Mutations in a minibinder against leucine-rich repeat-containing protein 51

An arginine projects from a helix of leucine-rich repeat-containing protein 51 from Cryptophyceae, between a hydrophobic patch and loops bearing further basic residues. This site was the target of an 83-residue helical minibinder. All structures and effects described here came from structure prediction, and real binding may differ.

Target sequence: MEKKDASLARRSSLRRGNSSSALDEQSAHNHQEGQMSPTRPLKTGSASSAHTLMQNPQGPPLDYSFLEIKVIEELREVMPRSGFRKCPPDTIEDPTGLTGPNPLKEEWVKPPRDDLQTQALKLGNNQLTALPPVFHIILREVMDRPRHLSWIDLSFNMLEDVPQVLGSYPGLSVVYLHANRIRKTGDAQVLAELPQLRSLALHGNPCEQTKNYRLIVAGMLGGLRSLDFCAITLIDREKANAFYAGFTKARSSRDSHD

Starting binder: MKKQKATPEQLKLFKEGLDVLVKTGVMSKEDAEREYEELKESENAHGIINMVALLNAALEELAKKNPRVAEEVKRQDEEAKKQ

Predicted complex (target, then binder):
Amino acid sequence: MEKKDASLARRSSLRRGNSSSALDEQSAHNHQEGQMSPTRPLKTGSASSAHTLMQNPQGPPLDYSFLEIKVIEELREVMPRSGFRKCPPDTIEDPTGLTGPNPLKEEWVKPPRDDLQTQALKLGNNQLTALPPVFHIILREVMDRPRHLSWIDLSFNMLEDVPQVLGSYPGLSVVYLHANRIRKTGDAQVLAELPQLRSLALHGNPCEQTKNYRLIVAGMLGGLRSLDFCAITLIDREKANAFYAGFTKARSSRDSHD
Amino acid sequence: MKKQKATPEQLKLFKEGLDVLVKTGVMSKEDAEREYEELKESENAHGIINMVALLNAALEELAKKNPRVAEEVKRQDEEAKKQ
């Protein structure tokens, strides 16, 4: 009972307010295509229903935004604002080492279909300073197929670097990192290995003040179609590639000369 | 990107890490088996290297906070030295 009351207070937080509206506005600028709006479930009977994802329709995003999360392990202790996390374990160990019922089990919302697959994670508007390797284990507890993660929102946190763990999720097509504390455009290099990445947001970080920021990031990420909710046109792509080739050559010459 | 399956050594290391998580109660047996099969079926050589490294880094991080994980990692490392 008391645990339900504390959990309900965290869930009924006023944090659902105006900041979510601002994020929705930014998403609208980025085109409302299926990859950009994972909350749009795949219609039953679509033309592709004969294959793997066709038998597993996409569930709504796991929304952990506005929950004052400071470390990623806290996802074990709270329910998402919406979306369908995996069933929590029946028991957990308390600080004294005694095993007892997991209070999240009583709050768990069973999905309306048992074949929904979640591929999107919203962690925006929290207090995360890092996304460390344990993220892989935590993601496994809340998602059935974490390796199929395709969309992640880490905006409005306190991240000082682009999390290296993102490089281990080759399905990522959308990554939001805007409004953090990322200082170096070079940190985005981990994202260059993501073959499906089309959309990145990095504005509102200190790294945005780097001269030629857009050319550097677009040149570094050759498959990117959108940066900071603005499309990268073919002409933009050509300029960025030419600039980045010169940029990397100059840096290599200095490093070799030392 | 060049397609390559996981090597037997990569699969062994990954399986050993998953076994630690299962034995210590951090991960269910079903979830560990799914992770293993997905790695085994992958043909993304870079993705395989990254996932094996990520699991190992996560285990090291957990071992600092969870004595059962630390002891099981140590036990497994000692067993591996024997072959």

The binder's second helix faced the target's Lys86, Arg140, Arg145 and Arg147, while its third helix lay along the target's Pro133, Val134, His136 and Ile137. Each round mutated the baseline, the best design up to that point, and was judged against it. Mutated positions always belong to the binder.

Round 1. The predicted grip of the Glu38→Ala variant on the target loosened sharply. In the baseline, Glu38 on the second helix formed salt bridges with the target's Arg145 and Arg147 and lay against the latter. Alanine has neither the charge nor the reach to do this, and the variant could not be placed reliably on the target. The lost charge pairing was the likely cause, and Glu38 was retained.

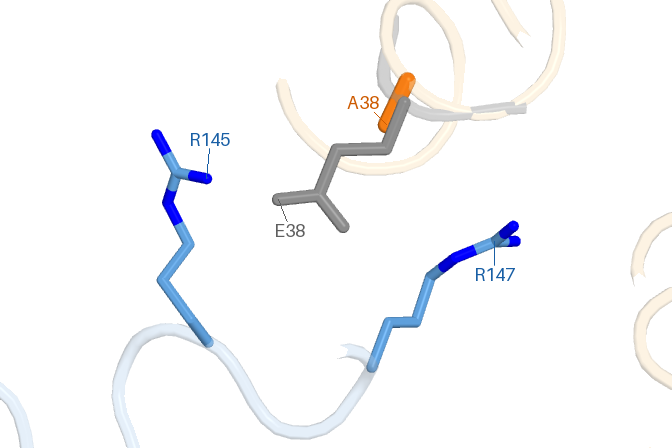
Glu38→Ala near the target's Arg145 and Arg147, with the old side chain in gray, the new one in orange and target residues in blue. These views use one predicted model apiece and draw its polar contacts as dashes; the text goes by what most predictions agree on, which may be fewer bonds.

Round 2. Owing to Glu35→Lys, the modelled complex weakened greatly. Glu35, one helical turn from Glu38, had rested against the target's Arg140 and formed a salt bridge with it. Lysine presumably turned that attraction into repulsion, and no dependable binding arrangement emerged. The mutation was discarded.

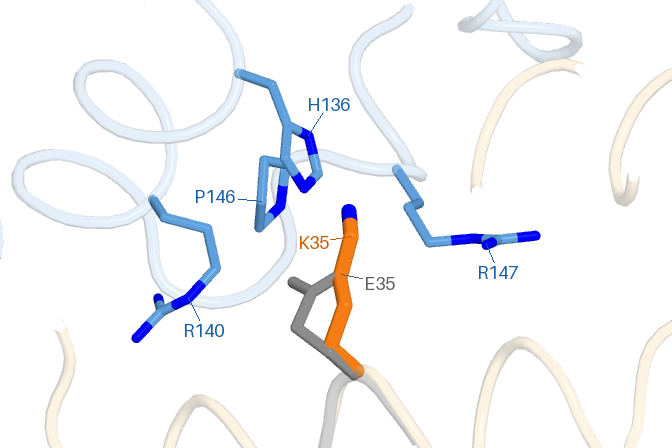
Glu35→Lys with the target's His136, Arg140, Pro146 and Arg147.

Round 3. The Glu35→Val variant was predicted to bind far worse, and its position on the target was uncertain. Valine adds no positive charge, so repulsion could not account for both results at this position. Losing the acidic partner of the target's Arg140 may have been enough, although β-branched valine also suits a helix less well. Glu35 stayed.

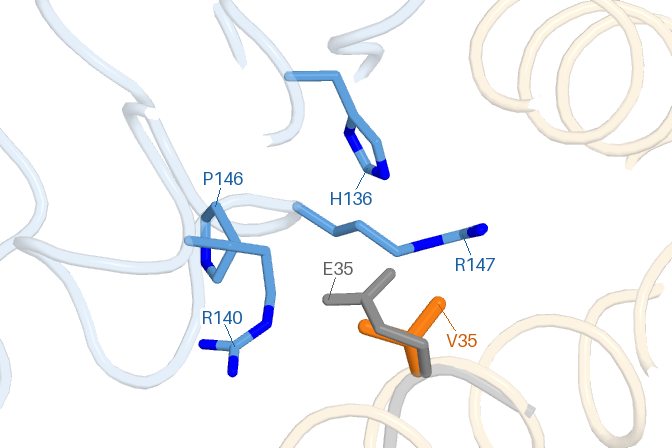
Glu35→Val with the target's His136, Arg140, Pro146 and Arg147.

Round 4. Taken together, Glu38→Asp/Glu61→Arg appeared to disfavor binding strongly in the model. Aspartate kept the charge at position 38 but shortened its reach toward the target's Arg145 and Arg147. On the third helix, Glu61 had touched the target's Val134 and hydrogen-bonded to its backbone, a role that arginine, a donor rather than an acceptor, could not simply inherit. No credible complex was obtained, and the two effects could not be separated. Neither mutation was kept.

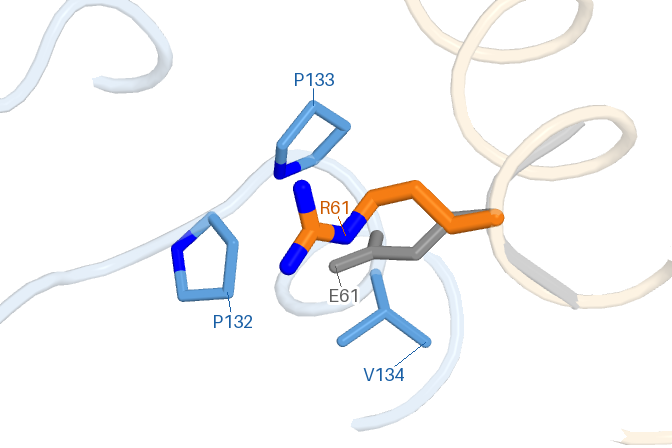
Glu61→Arg beside the target's Pro132, Pro133 and Val134.

Round 5. Met51→Asn was expected to make the binder much looser than the baseline. Met51, on the third helix, had nestled against the target's His136 and Arg147. Its long, flexible, nonpolar side chain can lie along a ring or an arginine stem, which short, polar asparagine probably could not match. The variant found no reliable seat and was dropped.

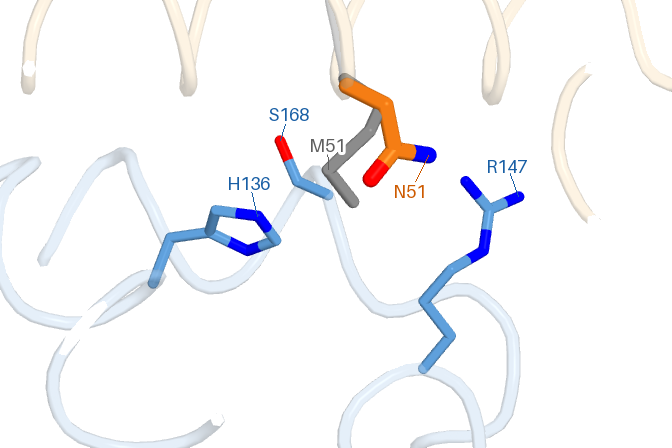
Met51→Asn with the target's His136, Arg147 and Ser168.

Round 6. Predicted affinity after Met1→Arg was about unchanged. Neither residue at the binder's N-terminus made lasting contact with the target. The binder shifted on the target without clear gain, and the baseline stood.

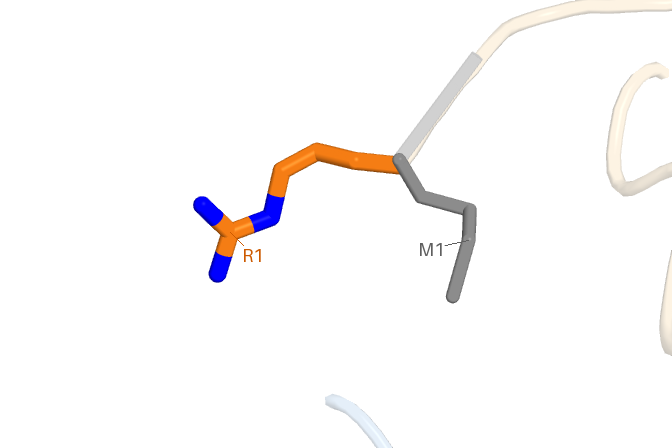
Met1→Arg, with no target residue near enough to be drawn.

Round 7. The computed grip of the Glu35→Asp variant neither tightened nor loosened appreciably. Like glutamate, aspartate lay against the target's Arg140 and formed a salt bridge with it. Alongside the lysine and valine results, this suggested that negative charge mattered more than side-chain length here. With no advantage to the change, Glu35 remained.

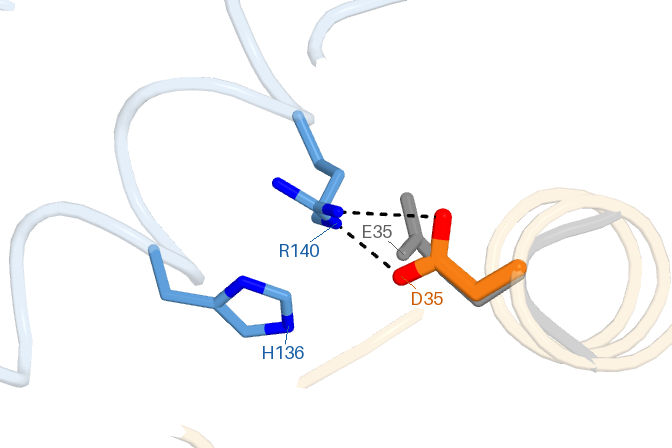
Glu35→Asp with the target's His136 and Arg140.

Round 8. With Leu13→Lys/Gly47→Ala, the modelled complex strengthened. Position 13, on the first helix, had no steady contact with the target before or after. On the third helix, Ala47 grazed the target's Pro170, where glycine had made no lasting contact. The binder also shifted, and its Glu35 gained a hydrogen bond to the target's His136. Alanine may have steadied the helix, but neither mutation was tested alone, so neither could take the credit. Both entered the baseline.

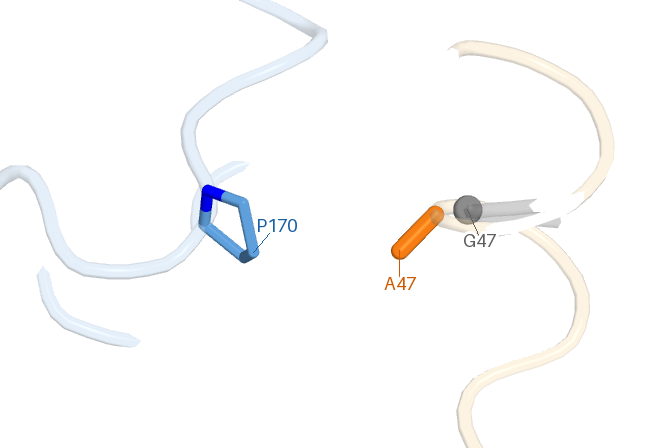
Gly47→Ala beside the target's Pro170.

Round 9. The Asn50→Leu variant was predicted to bind better. Asn50, on the third helix, had hydrogen-bonded to the backbone of the target's Gly167 and pressed against Ser168, whereas leucine only brushed them. Elsewhere, the binder's Arg34 gained a salt bridge with the target's Asp144, Glu38 gained one with Arg140, and Glu35 settled against His136, which Met51 no longer leaned on. The benefit therefore seemed indirect, perhaps because giving up the hydrogen bond let the second helix seat more closely. Leu50 was carried forward.

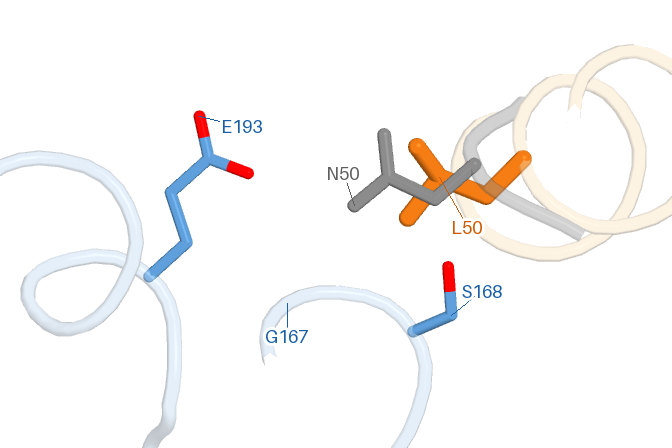
Asn50→Leu with the target's Gly167, Ser168 and Glu193.

Round 10. Taken on its own, Ala63→Lys appeared to disfavor binding heavily, leaving no trustworthy model of the complex. Ala63, on the third helix, had made no stable contact with the target, so the contacts did not explain the result. A long, charged side chain might have disturbed the binder's own fold. Ala63 was retained.

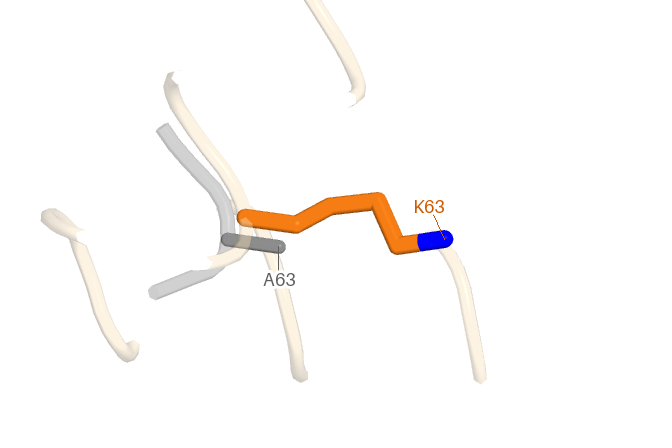
Ala63→Lys, with no target residue in drawing range.

Round 11. Met51→Gln likely made the binder far looser than the baseline, according to the prediction. By this stage Met51 rested on the target's Arg147, and with glutamine the binder's placement became uncertain. Glutamine is closer to methionine in length than asparagine is, yet both amides fared badly, which pointed to a need for nonpolar character as well as reach. Met51 stayed.

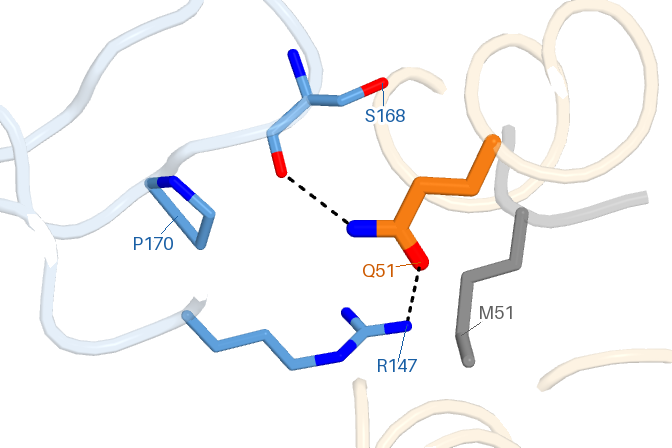
Met51→Gln with the target's Arg147, Ser168 and Pro170.

Round 12. Computed affinity after Arg34→Glu improved. Arg34, on the second helix, had paired with the target's Asp144 but also held a positive charge close to Lys86. Glutamate gave up that pairing, formed salt bridges with the target's Lys86 and Arg140, and lay against Arg140. Replacing repulsion with attraction apparently outweighed the costs: the binder's Asp31 came near the like-charged target Glu141, and Leu54 lost contact with the target's Val165. Glu34 joined the baseline.

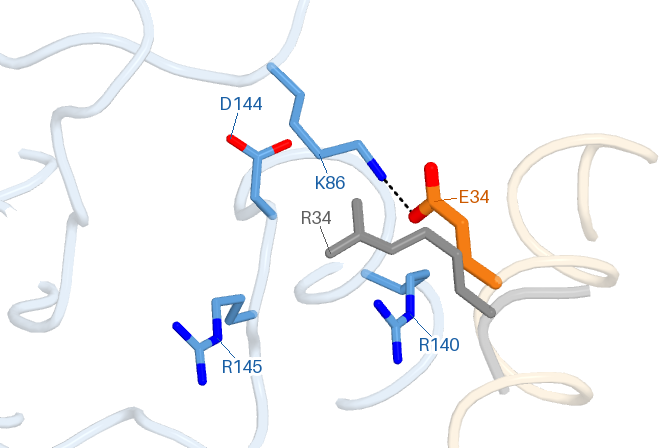
Arg34→Glu with the target's Lys86, Arg140, Asp144 and Arg145.

Round 13. The predicted grip of the Arg68→Tyr variant loosened drastically, and no well-defined complex resulted. Arg68, on the fourth helix, had formed a salt bridge with the target's Glu93 in the starting design, but in the baseline it only skimmed Gly97. So light a contact did not explain the loss, though longer-range attraction to acidic target residues may have mattered. Arg68 was kept.

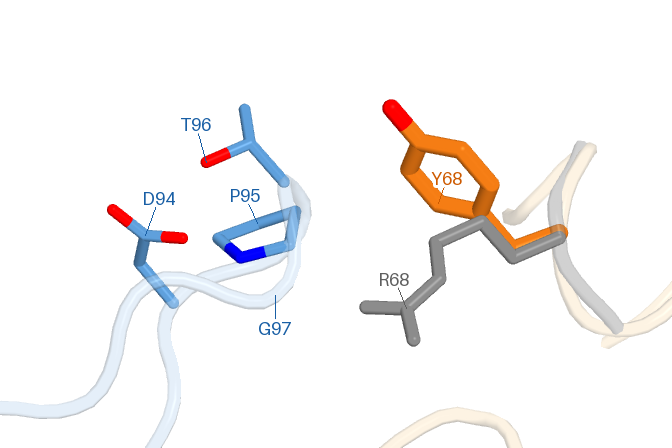
Arg68→Tyr with the target's Asp94, Pro95, Thr96 and Gly97.

Round 14. Owing to Ala57→Val/Lys65→Ile, the modelled complex weakened severely and lost any reliable geometry. On the third helix, Ala57 had sat against the target's Pro133, and Lys65 had formed a salt bridge with Glu73. Valine may have crowded the proline, while isoleucine could not pair with an acid. Either change or both could have been responsible, and both were discarded.

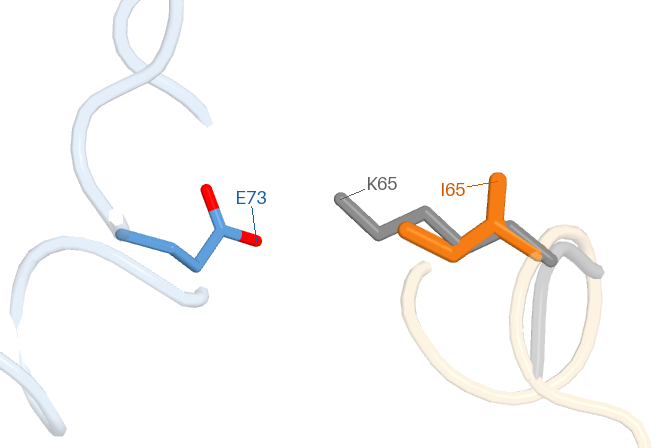
Lys65→Ile opposite the target's Glu73.

Round 15. The Ala58→Met variant was predicted to bind worse, although it still docked. Ala58, on the third helix, had touched the target's Pro133, and methionine reached Val134 and Ile137 as well. However, the binder's Leu21 lost contact with the target's Ile137, Glu34 no longer lay against Arg140, and Glu61 lost its hydrogen bond to the Val134 backbone. The larger side chain seemed to gain contact by displacing its neighbors, and Ala58 was retained.

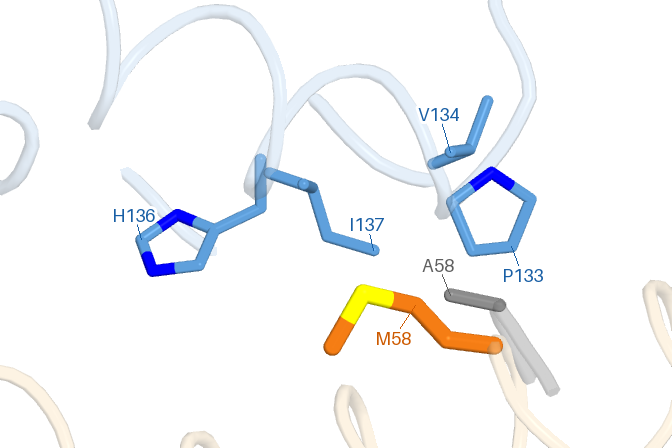
Ala58→Met with the target's Pro133, Val134, His136 and Ile137.

The best design overall came from round 12 and carried Leu13→Lys/Arg34→Glu/Gly47→Ala/Asn50→Leu. It was predicted to bind far better than the starting design, with a confidently modelled interface.

Final binder: MKKQKATPEQLKKFKEGLDVLVKTGVMSKEDAEEEYEELKESENAHAIILMVALLNAALEELAKKNPRVAEEVKRQDEEAKKQ

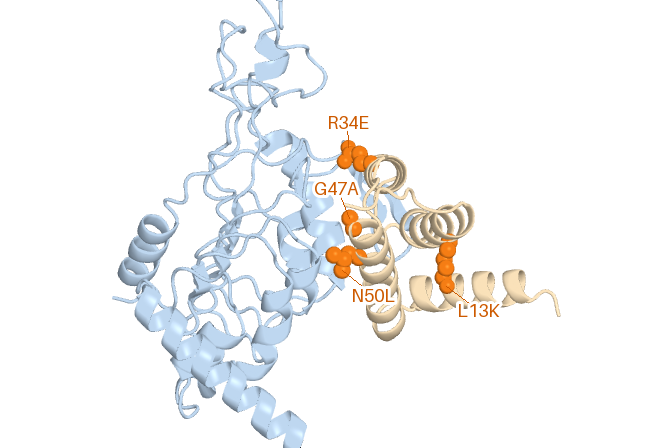
The final complex, with the target in pale blue, the binder in pale orange and side chains that differ from the start as orange spheres.

The predictions favored an acidic second helix facing the target's Lys86, Arg140 and Arg147. Glutamates at binder positions 34, 35 and 38 converged on Arg140, Asp31 also paired with Lys86, and aspartate served about equally at 35. Nonpolar residues carried the neighboring surface: Met51 on the target's Arg147, Leu54 on Pro133 and His136, small Ala57 and Ala58 on Pro133, Leu62 on Val134, and Leu21, Val26 and Met27 on Ile137. Leucine was preferred to asparagine at 50. Glu61 and Lys65 added polar links to the target's Val134 backbone and Glu73, although neither was tested alone.

The predictions disfavored positive charge at 34 or 35, loss of the acid at 35 or 38, polar amides at 51 and methionine's extra bulk at 58. They also favored leaving Ala63 and Arg68 in place, despite their having little or no contact with the target.